The target is a PHP domain-containing protein from Enterobacteriaceae.

Target sequence: MYTNVGSYWYKFDFHTHTPASSDYKAPAETAKEWLIALMEREVDCVAVTDHVSGAWIDILKQELKALETSYQEYRPLILFPGCEITVSTGQSRVHILSIFDPSCGTAKINGVLGMCGITEGHGDAESTCATESVDKVIELISKENGIAIPAHIDGPKGLLKGIKNNNSEISTWAKKIVAAEFVDLNYP

Starting minibinder sequence: SRRERRRRRVERVALRLLAVPAFVAASDDEEAEASVVLEDDDARYELVARRRGGELYARITEYER

Predicted starting complex, target first:
Amino acid sequence: MYTNVGSYWYKFDFHTHTPASSDYKAPAETAKEWLIALMEREVDCVAVTDHVSGAWIDILKQELKALETSYQEYRPLILFPGCEITVSTGQSRVHILSIFDPSCGTAKINGVLGMCGITEGHGDAESTCATESVDKVIELISKENGIAIPAHIDGPKGLLKGIKNNNSEISTWAKKIVAAEFVDLNYP
Amino acid sequence: SRRERRRRRVERVALRLLAVPAFVAASDDEEAEASVVLEDDDARYELVARRRGGELYARITEYER
């Protein structure tokens, strides 16, 4: 029998970039400034999803720990490591977010990127692309205990445009990803 | 502490739940909402994710044995 122990609302920001991304508009921004901005926005859960790069993940984790004792207006923030992977669909390119357990770091993301065929050009939003298909990239992310999320469903590089699926299949695709996560996920 | 226990609970389930908020964020529907129920050996979680004012929110309700 289960007893209700609480119900809480959380604010999420799961598609973010840092100076590790080639198109980031504030390349001189520090990890401290980046984290404080999230705390001022009262974000509870953030995913770090730079273009084909995990370089800032370990930097942000270290700074977040330091802020806990040095920043008077500190508030708890759960940081999920990840990256945004550009994948070819034959006619276009799509962006897949990959997001992993908070215990993972830059090394995990580099490993996943390597499995997708990305060994150079990290951070490059324009040119660097996985050498594997969309289906294979999603499978690799799941096998590595992450989740794969379409970054843009309906945009020029959206999943539906690259696969030529109609919009009614978004709900079916969403259920497929959630179901796969529950069946295949090794929870730490 | 209560805060530390709450953070640990969110960390345990958040990865499994991120796909639900992501579907809401990826939809063009301003009223998009999705929900999921997760259960492990120690607890059951209900999550409702919704878009409000351009921001992504999720309510996580926890039940313990």
């Amino acid at each position: 029998m289960y007893t209700n122990v609480g119900s809480y609302w959380y604010k999420f920001d799961f598609h973010t970039h840092t100076p590790a991304s080639s198109d980031y508009k504030a390349p001189a921004e520090t990890a401290k400034e980046w984290l404080i901005a999230l705390m001022e926005r009262e974000v509870d859960c953030v995913a770090v999803t730079d273009h084909v790069s995990g370089a800032w993940i370990d930097i942000l984790k270290q700074e977040l720990k330091a802020l806990e004792t040095s920043y008077q207006e500190y508030r708890p923030l759960i940081l999920f490591p990840g990256c945004e992977i550009t994948v070819s669909t034959g006619q276009s390119r799509v962006h897949i977010l990959s997001i992993f357990d908070p215990s993972c770091g830059t090394a995990k993301i580099n490993g996943v990127l390597g499995m997708c065929g990305i060994t150079e050009g990290h951070g490059d939003a324009e040119s660097t692309c996985a050498t594997e298909s969309v289906d294979k990239v999603i499978e690799l992310i799941s096998k590595e205990n992450g989740i794969a999320i379409p970054a843009h469903i309906d945009g020029p590089k959206g999943l539906l445009k690259g696969i030529k699926n109609n919009n009614s299949e978004i709900s079916t695709w969403a259920k497929k990803i959630v179901a796969a996560e529950f069946v295949d996920l090794n929870y730490p | 502490s209560r805060r530390e226990r709450r953070r640990r609970r969110v960390e345990r389930v958040a990865l499994r739940l991120l796909a639900v908020p992501a579907f809401v964020a990826a939809s063009d529907d301003e009223e998009a909402e999705a929900s999921v129920v997760l259960e492990d050996d120690d607890a059951r979680y209900e999550l409702v994710a919704r878009r409000r004012g351009g921001e992504l929110y999720a309510r996580i309700t926890e039940y313990e044995r």

Every structure and every effect on binding described here comes from computer prediction, and none has been measured.

Problem: What happens when the starting design receives the swap R16Y in its helix?

Solution: The result is a predicted loss. Binder R16 rests against target L185, whereas the tyrosine variant has no reliable binding pose. A rigid ring may fit less easily here than a flexible, charged chain, but there are no new contacts to confirm that. The starting design remains the current lead.

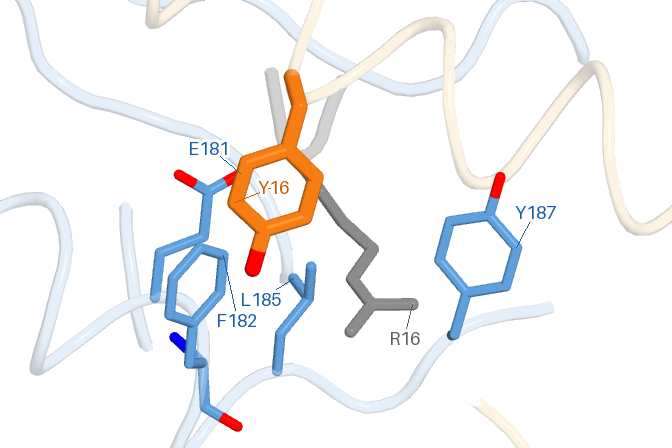
R16Y, overlaid on the earlier design's pose, near target E181, F182, L185 and Y187, with the old side chain gray, the new one orange and target residues blue. In every panel, a dashed line is a polar contact in that particular model; the text follows the consensus of the predictions, so the two can differ.

Problem: How does F23V+L38F fare, with one swap in the helix and one in the first strand?

Solution: Predicted binding is essentially unchanged. Neither original residue holds a steady contact. The pose shifts, binder V23 grazes target L160 and W173, and binder P21 meets target F14, while binder F38 stays unengaged. The variant is set aside.

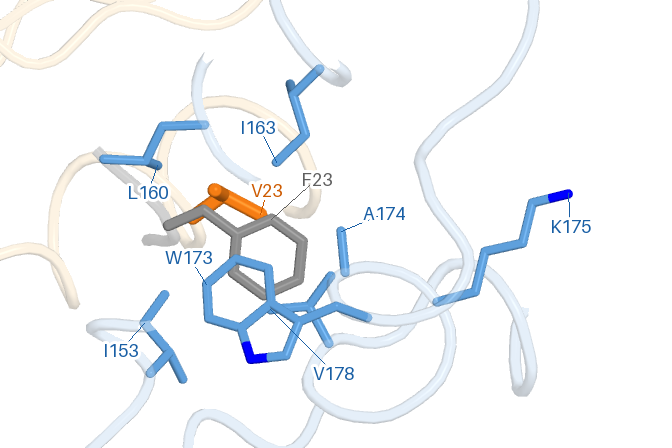
F23V with target I153, L160, I163, W173, A174, K175 and V178.

Problem: Does it matter if an acidic loop residue is lengthened by D40E?

Solution: The prediction hardly moves. Although the pose shifts, neither residue makes lasting contact with the target, so the extra carbon probably has nothing to act on. The current lead stands.

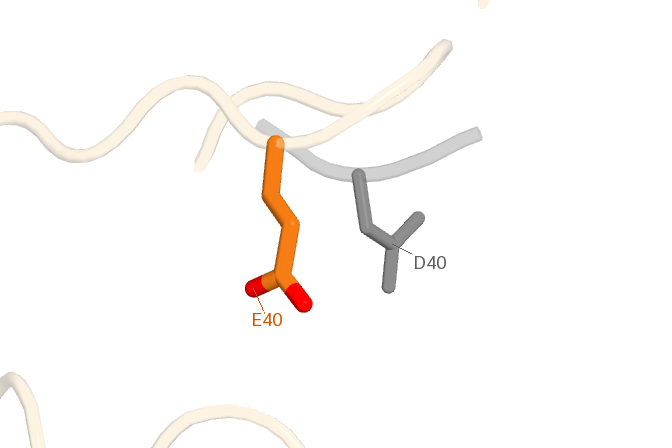
D40E, with no target residue near enough to be drawn.

Problem: What comes of V10L+L18A+F23T+L38I, three swaps in the helix and one in the first strand?

Solution: Together they bring a predicted gain, and this variant becomes the current lead. Binder L18 lay against target F12, F80, I99 and I147, while the smaller A18 meets F14 and F80 in a shifted pose. Binder I38 finds target L185, binder T23 brushes target I149 and V178, and binder A26 gains a backbone hydrogen bond with target I153.

In exchange, binder position 10 leaves target Y10 and I78, and binder L56 leaves target F14. Smaller side chains may let the helix settle differently, but no single swap can claim the credit.

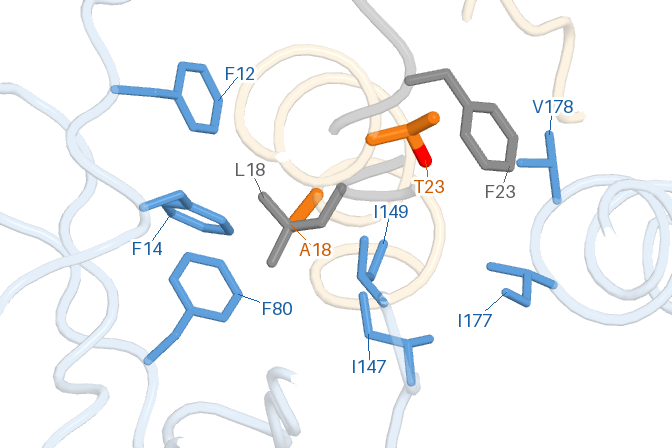
L18A and F23T with target F12, F14, F80, I147, I149, I177 and V178.

Problem: How does the current lead respond to R2K+R16H+A26H+E55W?

Solution: It suffers a large predicted loss, and the swaps are dropped. Binder R16, which in the current lead forms a salt bridge with target E181, becomes a histidine that only skims target I147. Binder H26 lacks the alanine's backbone bonds to target H152 and I153, merely grazing G155 and P156.

In the third strand, binder W55 lies against target K11, D13, R41 and V43 but cannot keep the glutamate's salt bridge with R41. Binder position 2 makes no steady contact either way. The lost charge pairs and backbone bonds probably outweigh the added bulk.

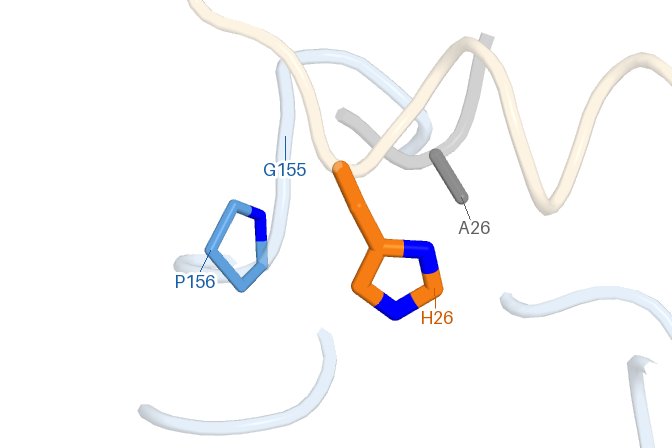
A26H near target G155 and P156, with the old binder overlaid on the new pose.

Problem: What is the effect of two glycines, A18G+T61G?

Solution: The predicted loss is large, and the current lead is kept. Binder A18 touched target F14 and F80, and binder T61 hydrogen-bonded to target S7. The variant has no dependable pose. Glycine removes both side chains and tends to loosen helices and strands, so either swap could be responsible.

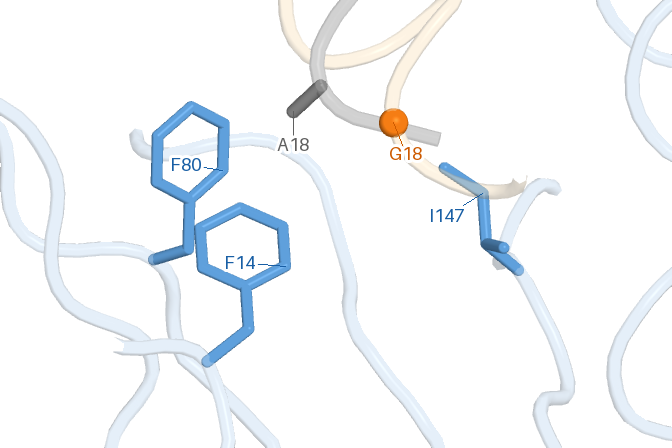
A18G with target F14, F80 and I147.

Problem: Where does A18Q+E55A leave the design?

Solution: It falls well behind the current lead, a large predicted loss with no trustworthy pose. Glutamine puts a longer, polar chain where binder A18 met two target phenylalanines. Alanine at binder position 55 removes the charge that paired with target R41. Both are plausible causes, and neither swap is kept.

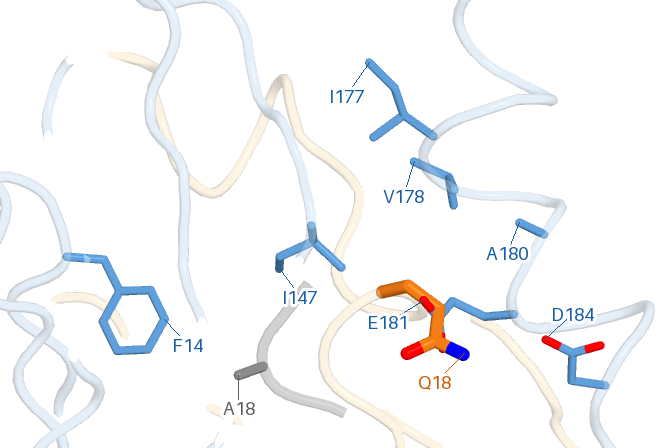
A18Q, overlaid on the earlier design's pose, with target F14, I147, I177, V178, A180, E181 and D184.

Problem: What follows from A14I+A58D, which replaces one alanine in the helix and one in the third strand?

Solution: A large predicted loss follows, leaving the current lead in place. Binder I14 reaches target F12, C45 and F80, where alanine only brushed F80. However, binder A18, A22 and A26 lose their contacts with target F80, F14 and I153, respectively.

Binder D58 keeps the backbone bond to target Y10 but sets a charge against the ring of target F12. The isoleucine may prop the helix away, the aspartate may be costly to bury, or both.

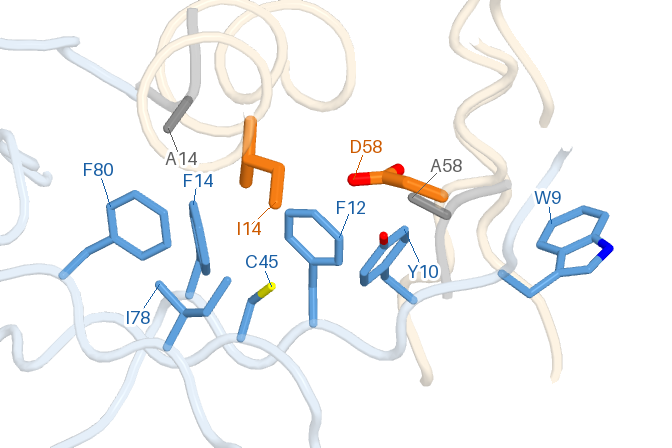
A58D and A14I with target W9, Y10, F12, F14, C45, I78 and F80.

Problem: How do the binder's strands take I38E+L56Y+E62N+E64D?

Solution: They take it poorly, with a large predicted loss, and the variant is discarded. No convincing pose emerges. In the current lead, binder I38 touches target L185, while binder L56, E62 and E64 form backbone bonds with target F12, V5, G6 and T3, pairing strand with strand. Asparagine and aspartate generally suit strands poorly and might disturb that pairing, though the four swaps cannot be separated.

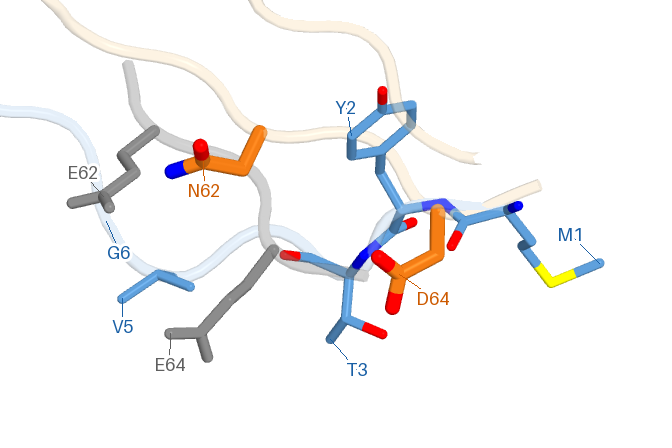
E62N and E64D, overlaid on the earlier design's pose, with target M1, Y2, T3, V5 and G6.

Problem: What does the single helix swap L15W do?

Solution: It delivers a large predicted gain, making this variant the current lead. Binder L15 sat against target F80, I99, F100, G146 and I147. Tryptophan keeps all but G146 and extends to D101 and P102. Its broad ring probably fills this largely hydrophobic pocket more completely.

Earlier in the helix, binder R6 gains contacts with target Y8 and Y10, and binder L10 meets target D44, although binder A18 slips off target F14.

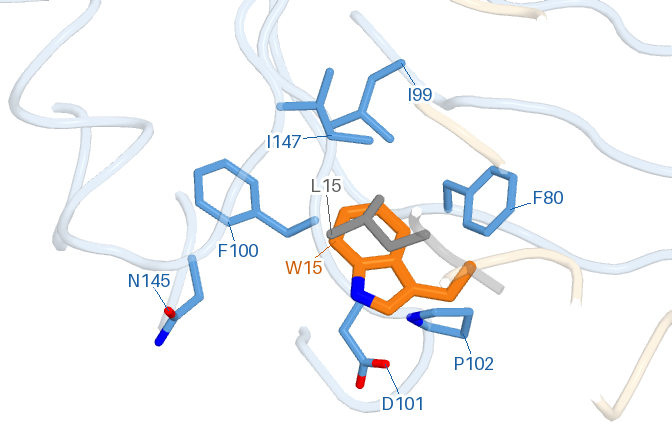
L15W with target F80, I99, F100, D101, P102, N145 and I147.

Problem: What is the outcome of R7Y+E39L+A43F+V48A, spread over the helix and the first two strands?

Solution: The outcome is a large predicted loss, so the current lead stays. Binder Y7 adds target I78 to the arginine's contact with P76, but neighboring binder R6 loses its salt bridge with target D44 and its hydrogen bond to the backbone of target W9.

Binder L39 cannot make the glutamate's hydrogen bond to target Y2. Binder positions 43 and 48 only graze the target, before and after. The missing polar bonds are a possible explanation.

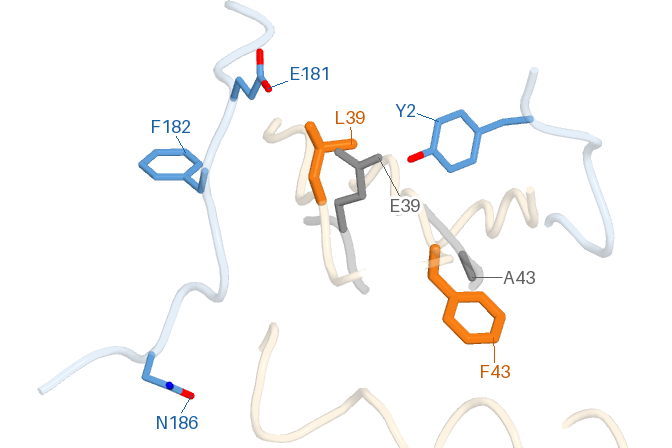
E39L and A43F with target Y2, E181, F182 and N186.

Problem: What happens when W15K puts a lysine in the helix?

Solution: This swap alone causes a large predicted loss, and tryptophan is retained. Of the target pocket that held binder W15, lysine touches only P102. The pose shifts, with binder R3 finding target Y74 and P76 while binder R6 loses contacts with target Y8 and Y10. A slender, charged chain seems a poor substitute for a ring among these hydrophobic residues.

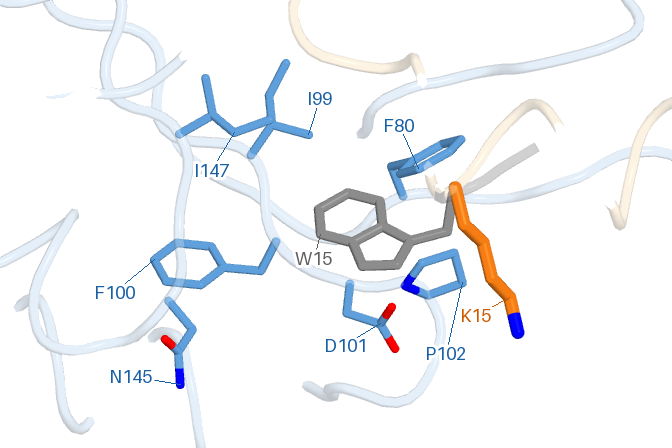
W15K with target F80, I99, F100, D101, P102, N145 and I147.

Problem: How does E11K+V37L+L56M+T61I compare with the current lead?

Solution: It shows a large predicted loss and goes no further. Binder K11 settles on target I78, binder L37 grazes target F182, and binder M56 adds target F14 to its contact with F12. Yet binder I61 lacks the threonine's hydrogen bond to target S7, and in the shifted pose binder R6 loses its bonds to target W9 and Y10. The new nonpolar contacts apparently fail to compensate.

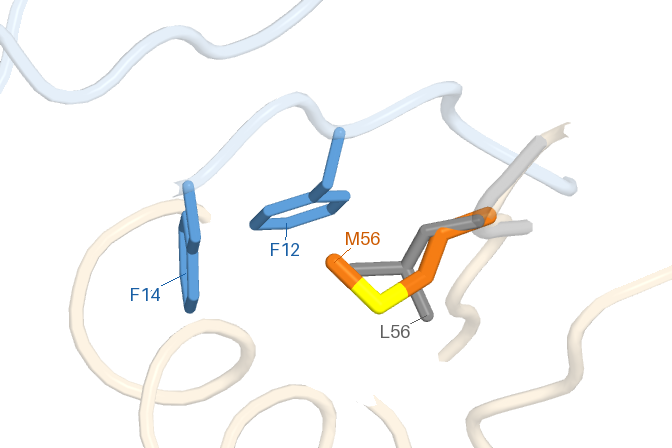
L56M with target F12 and F14.

Problem: What results from A19E+A26M, two swaps in the later part of the helix?

Solution: The pair earns a predicted gain and is carried forward in the new current lead. Binder E19 rests on target I147, which alanine only brushed. Binder A26 touched and backbone-bonded to target I153, whereas M26 reaches target H15, L97, I149 and A151 and backbone-bonds to H152.

As the pose shifts, binder A18 regains target F14 and binder T23 meets target I153. Methionine's flexible, nonpolar chain looks well suited to this recess, though its share of the gain is not isolated.

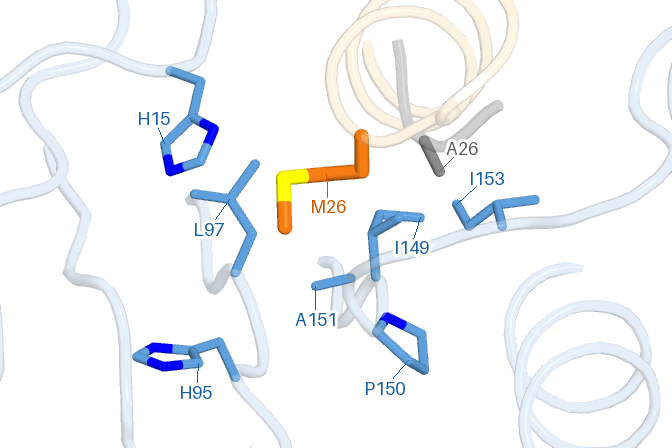
A26M with target H15, H95, L97, I149, P150, A151 and I153.

Problem: Does D28T, in the loop after the helix, alter the picture?

Solution: There is no appreciable predicted change, and the current lead keeps its aspartate. Both residues lie against target H152, but threonine hydrogen-bonds to target D154 instead of H152. This looks like an even trade.

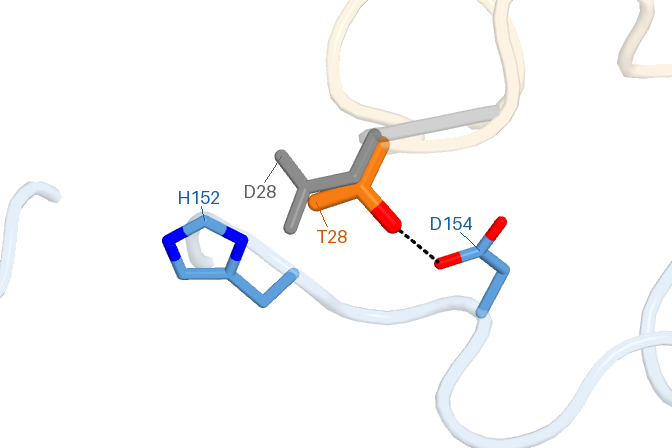
D28T with target H152 and D154.

Problem: What does R5W do near the start of the helix?

Solution: It produces a predicted loss and is not adopted. Binder W5 leans on target Y8, which arginine only grazed. Meanwhile, binder R9 loses both its contact with that tyrosine and its hydrogen bond to the backbone of target G6. The ring may be displacing a more useful neighbor.

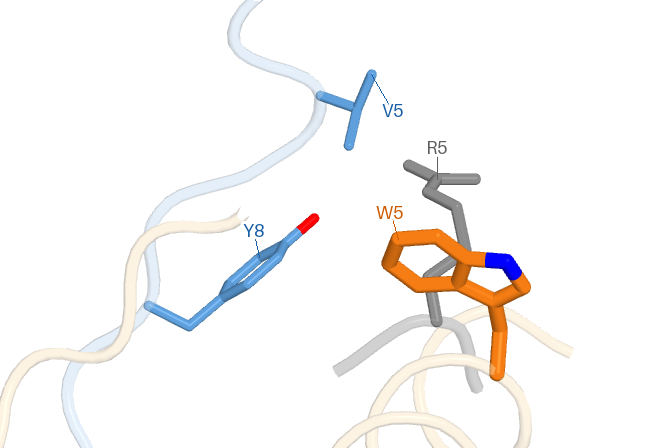
R5W near target V5 and Y8, with the old binder overlaid on the new pose.

Problem: How does R2L+R9L+E11W+E64W fare, with three helix swaps and one in the third strand?

Solution: The predicted loss is large, and the current lead holds. Binder R2 and R9 both touched target Y8, and neither leucine makes a steady contact. Binder W64 preserves the glutamate's contacts with target T3 and V5.

Binder E11 only brushed target I78, but W11 occupies the very pocket that holds binder W15 in the current lead. The pose shifts, and binder R6 loses contacts with target Y8, W9 and Y10. The two tryptophans may be competing for one site, pulling the helix out of place.

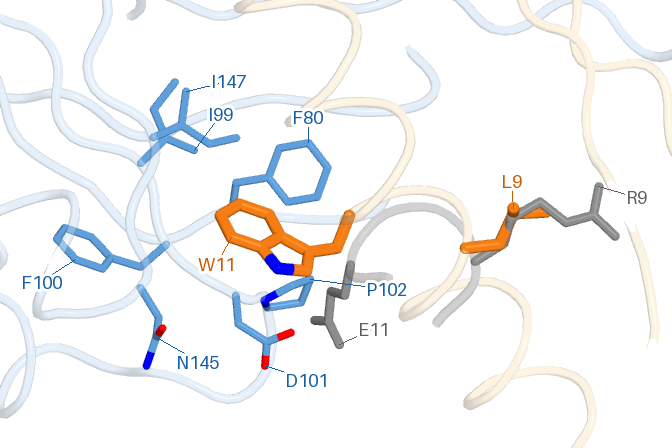
E11W and R9L, with the old binder overlaid on the new pose, and target F80, I99, F100, D101, P102, N145 and I147.

Problem: What is the effect of P21V+M26A in the helix?

Solution: A predicted loss results, so neither swap is kept. Binder V21 adds target F14 to the proline's contact with F12. Binder A26, however, gives up the methionine's recess and its backbone bond to target H152, touching only target I177. Binder A22 and A25 also leave target F14 as the pose shifts. This supports a role for methionine, although the valine could contribute to the loss.

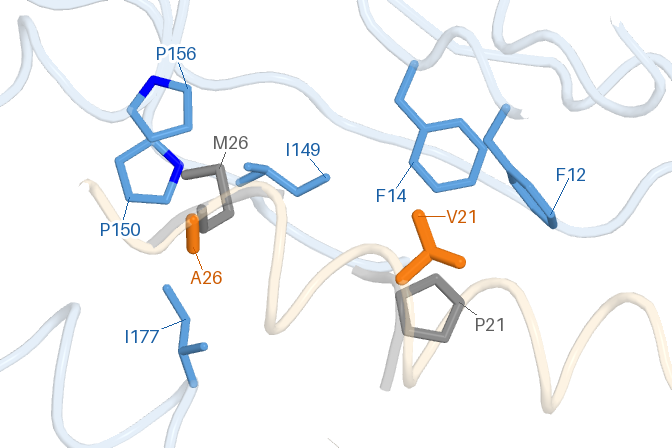
M26A and P21V near target F12, F14, I149, P150, P156 and I177, with the old binder overlaid on the new pose.

The best design overall carries V10L+L15W+L18A+A19E+F23T+A26M+L38I. It shows a large predicted gain over the start, and its interface is modelled with confidence.

Final sequence: SRRERRRRRLERVAWRLAEVPATVAMSDDEEAEASVVIEDDDARYELVARRRGGELYARITEYER

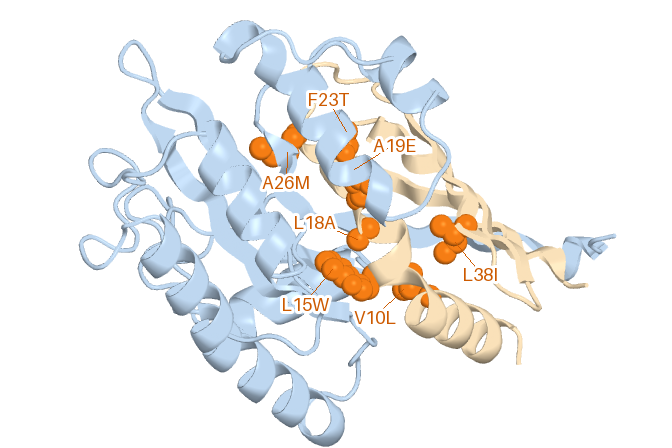
The whole final complex, with the target pale blue, the binder pale orange and side chains that differ from the start shown as orange spheres.

The predictions favor a binder that pairs a strand with the target and lays a helix alongside. Binder positions 56 to 64 make backbone bonds along target T3 to F12, and appear best served by strand-friendly residues, with a small nonpolar side chain at 58.

On the helix, the clearest preference is a large aromatic at binder position 15, in the pocket formed by target F80, I99 to P102 and I147. With less certainty, the predictions favor methionine at binder position 26, reaching target L97 and I149, and alanine at 18, facing target F14.

Polar contacts frame this core: binder R6 with target D44, binder R9 with the backbone of target G6, binder E39 with target Y2, binder E55 with target R41, and binder T61 with target S7.

The predictions argue against lysine at binder position 15 and tryptophan at 5. Swaps tested only in combination also suggest avoiding glycine or glutamine at 18, a second tryptophan at 11, aspartate in the pairing strand, and nonpolar replacements for the framing polar residues.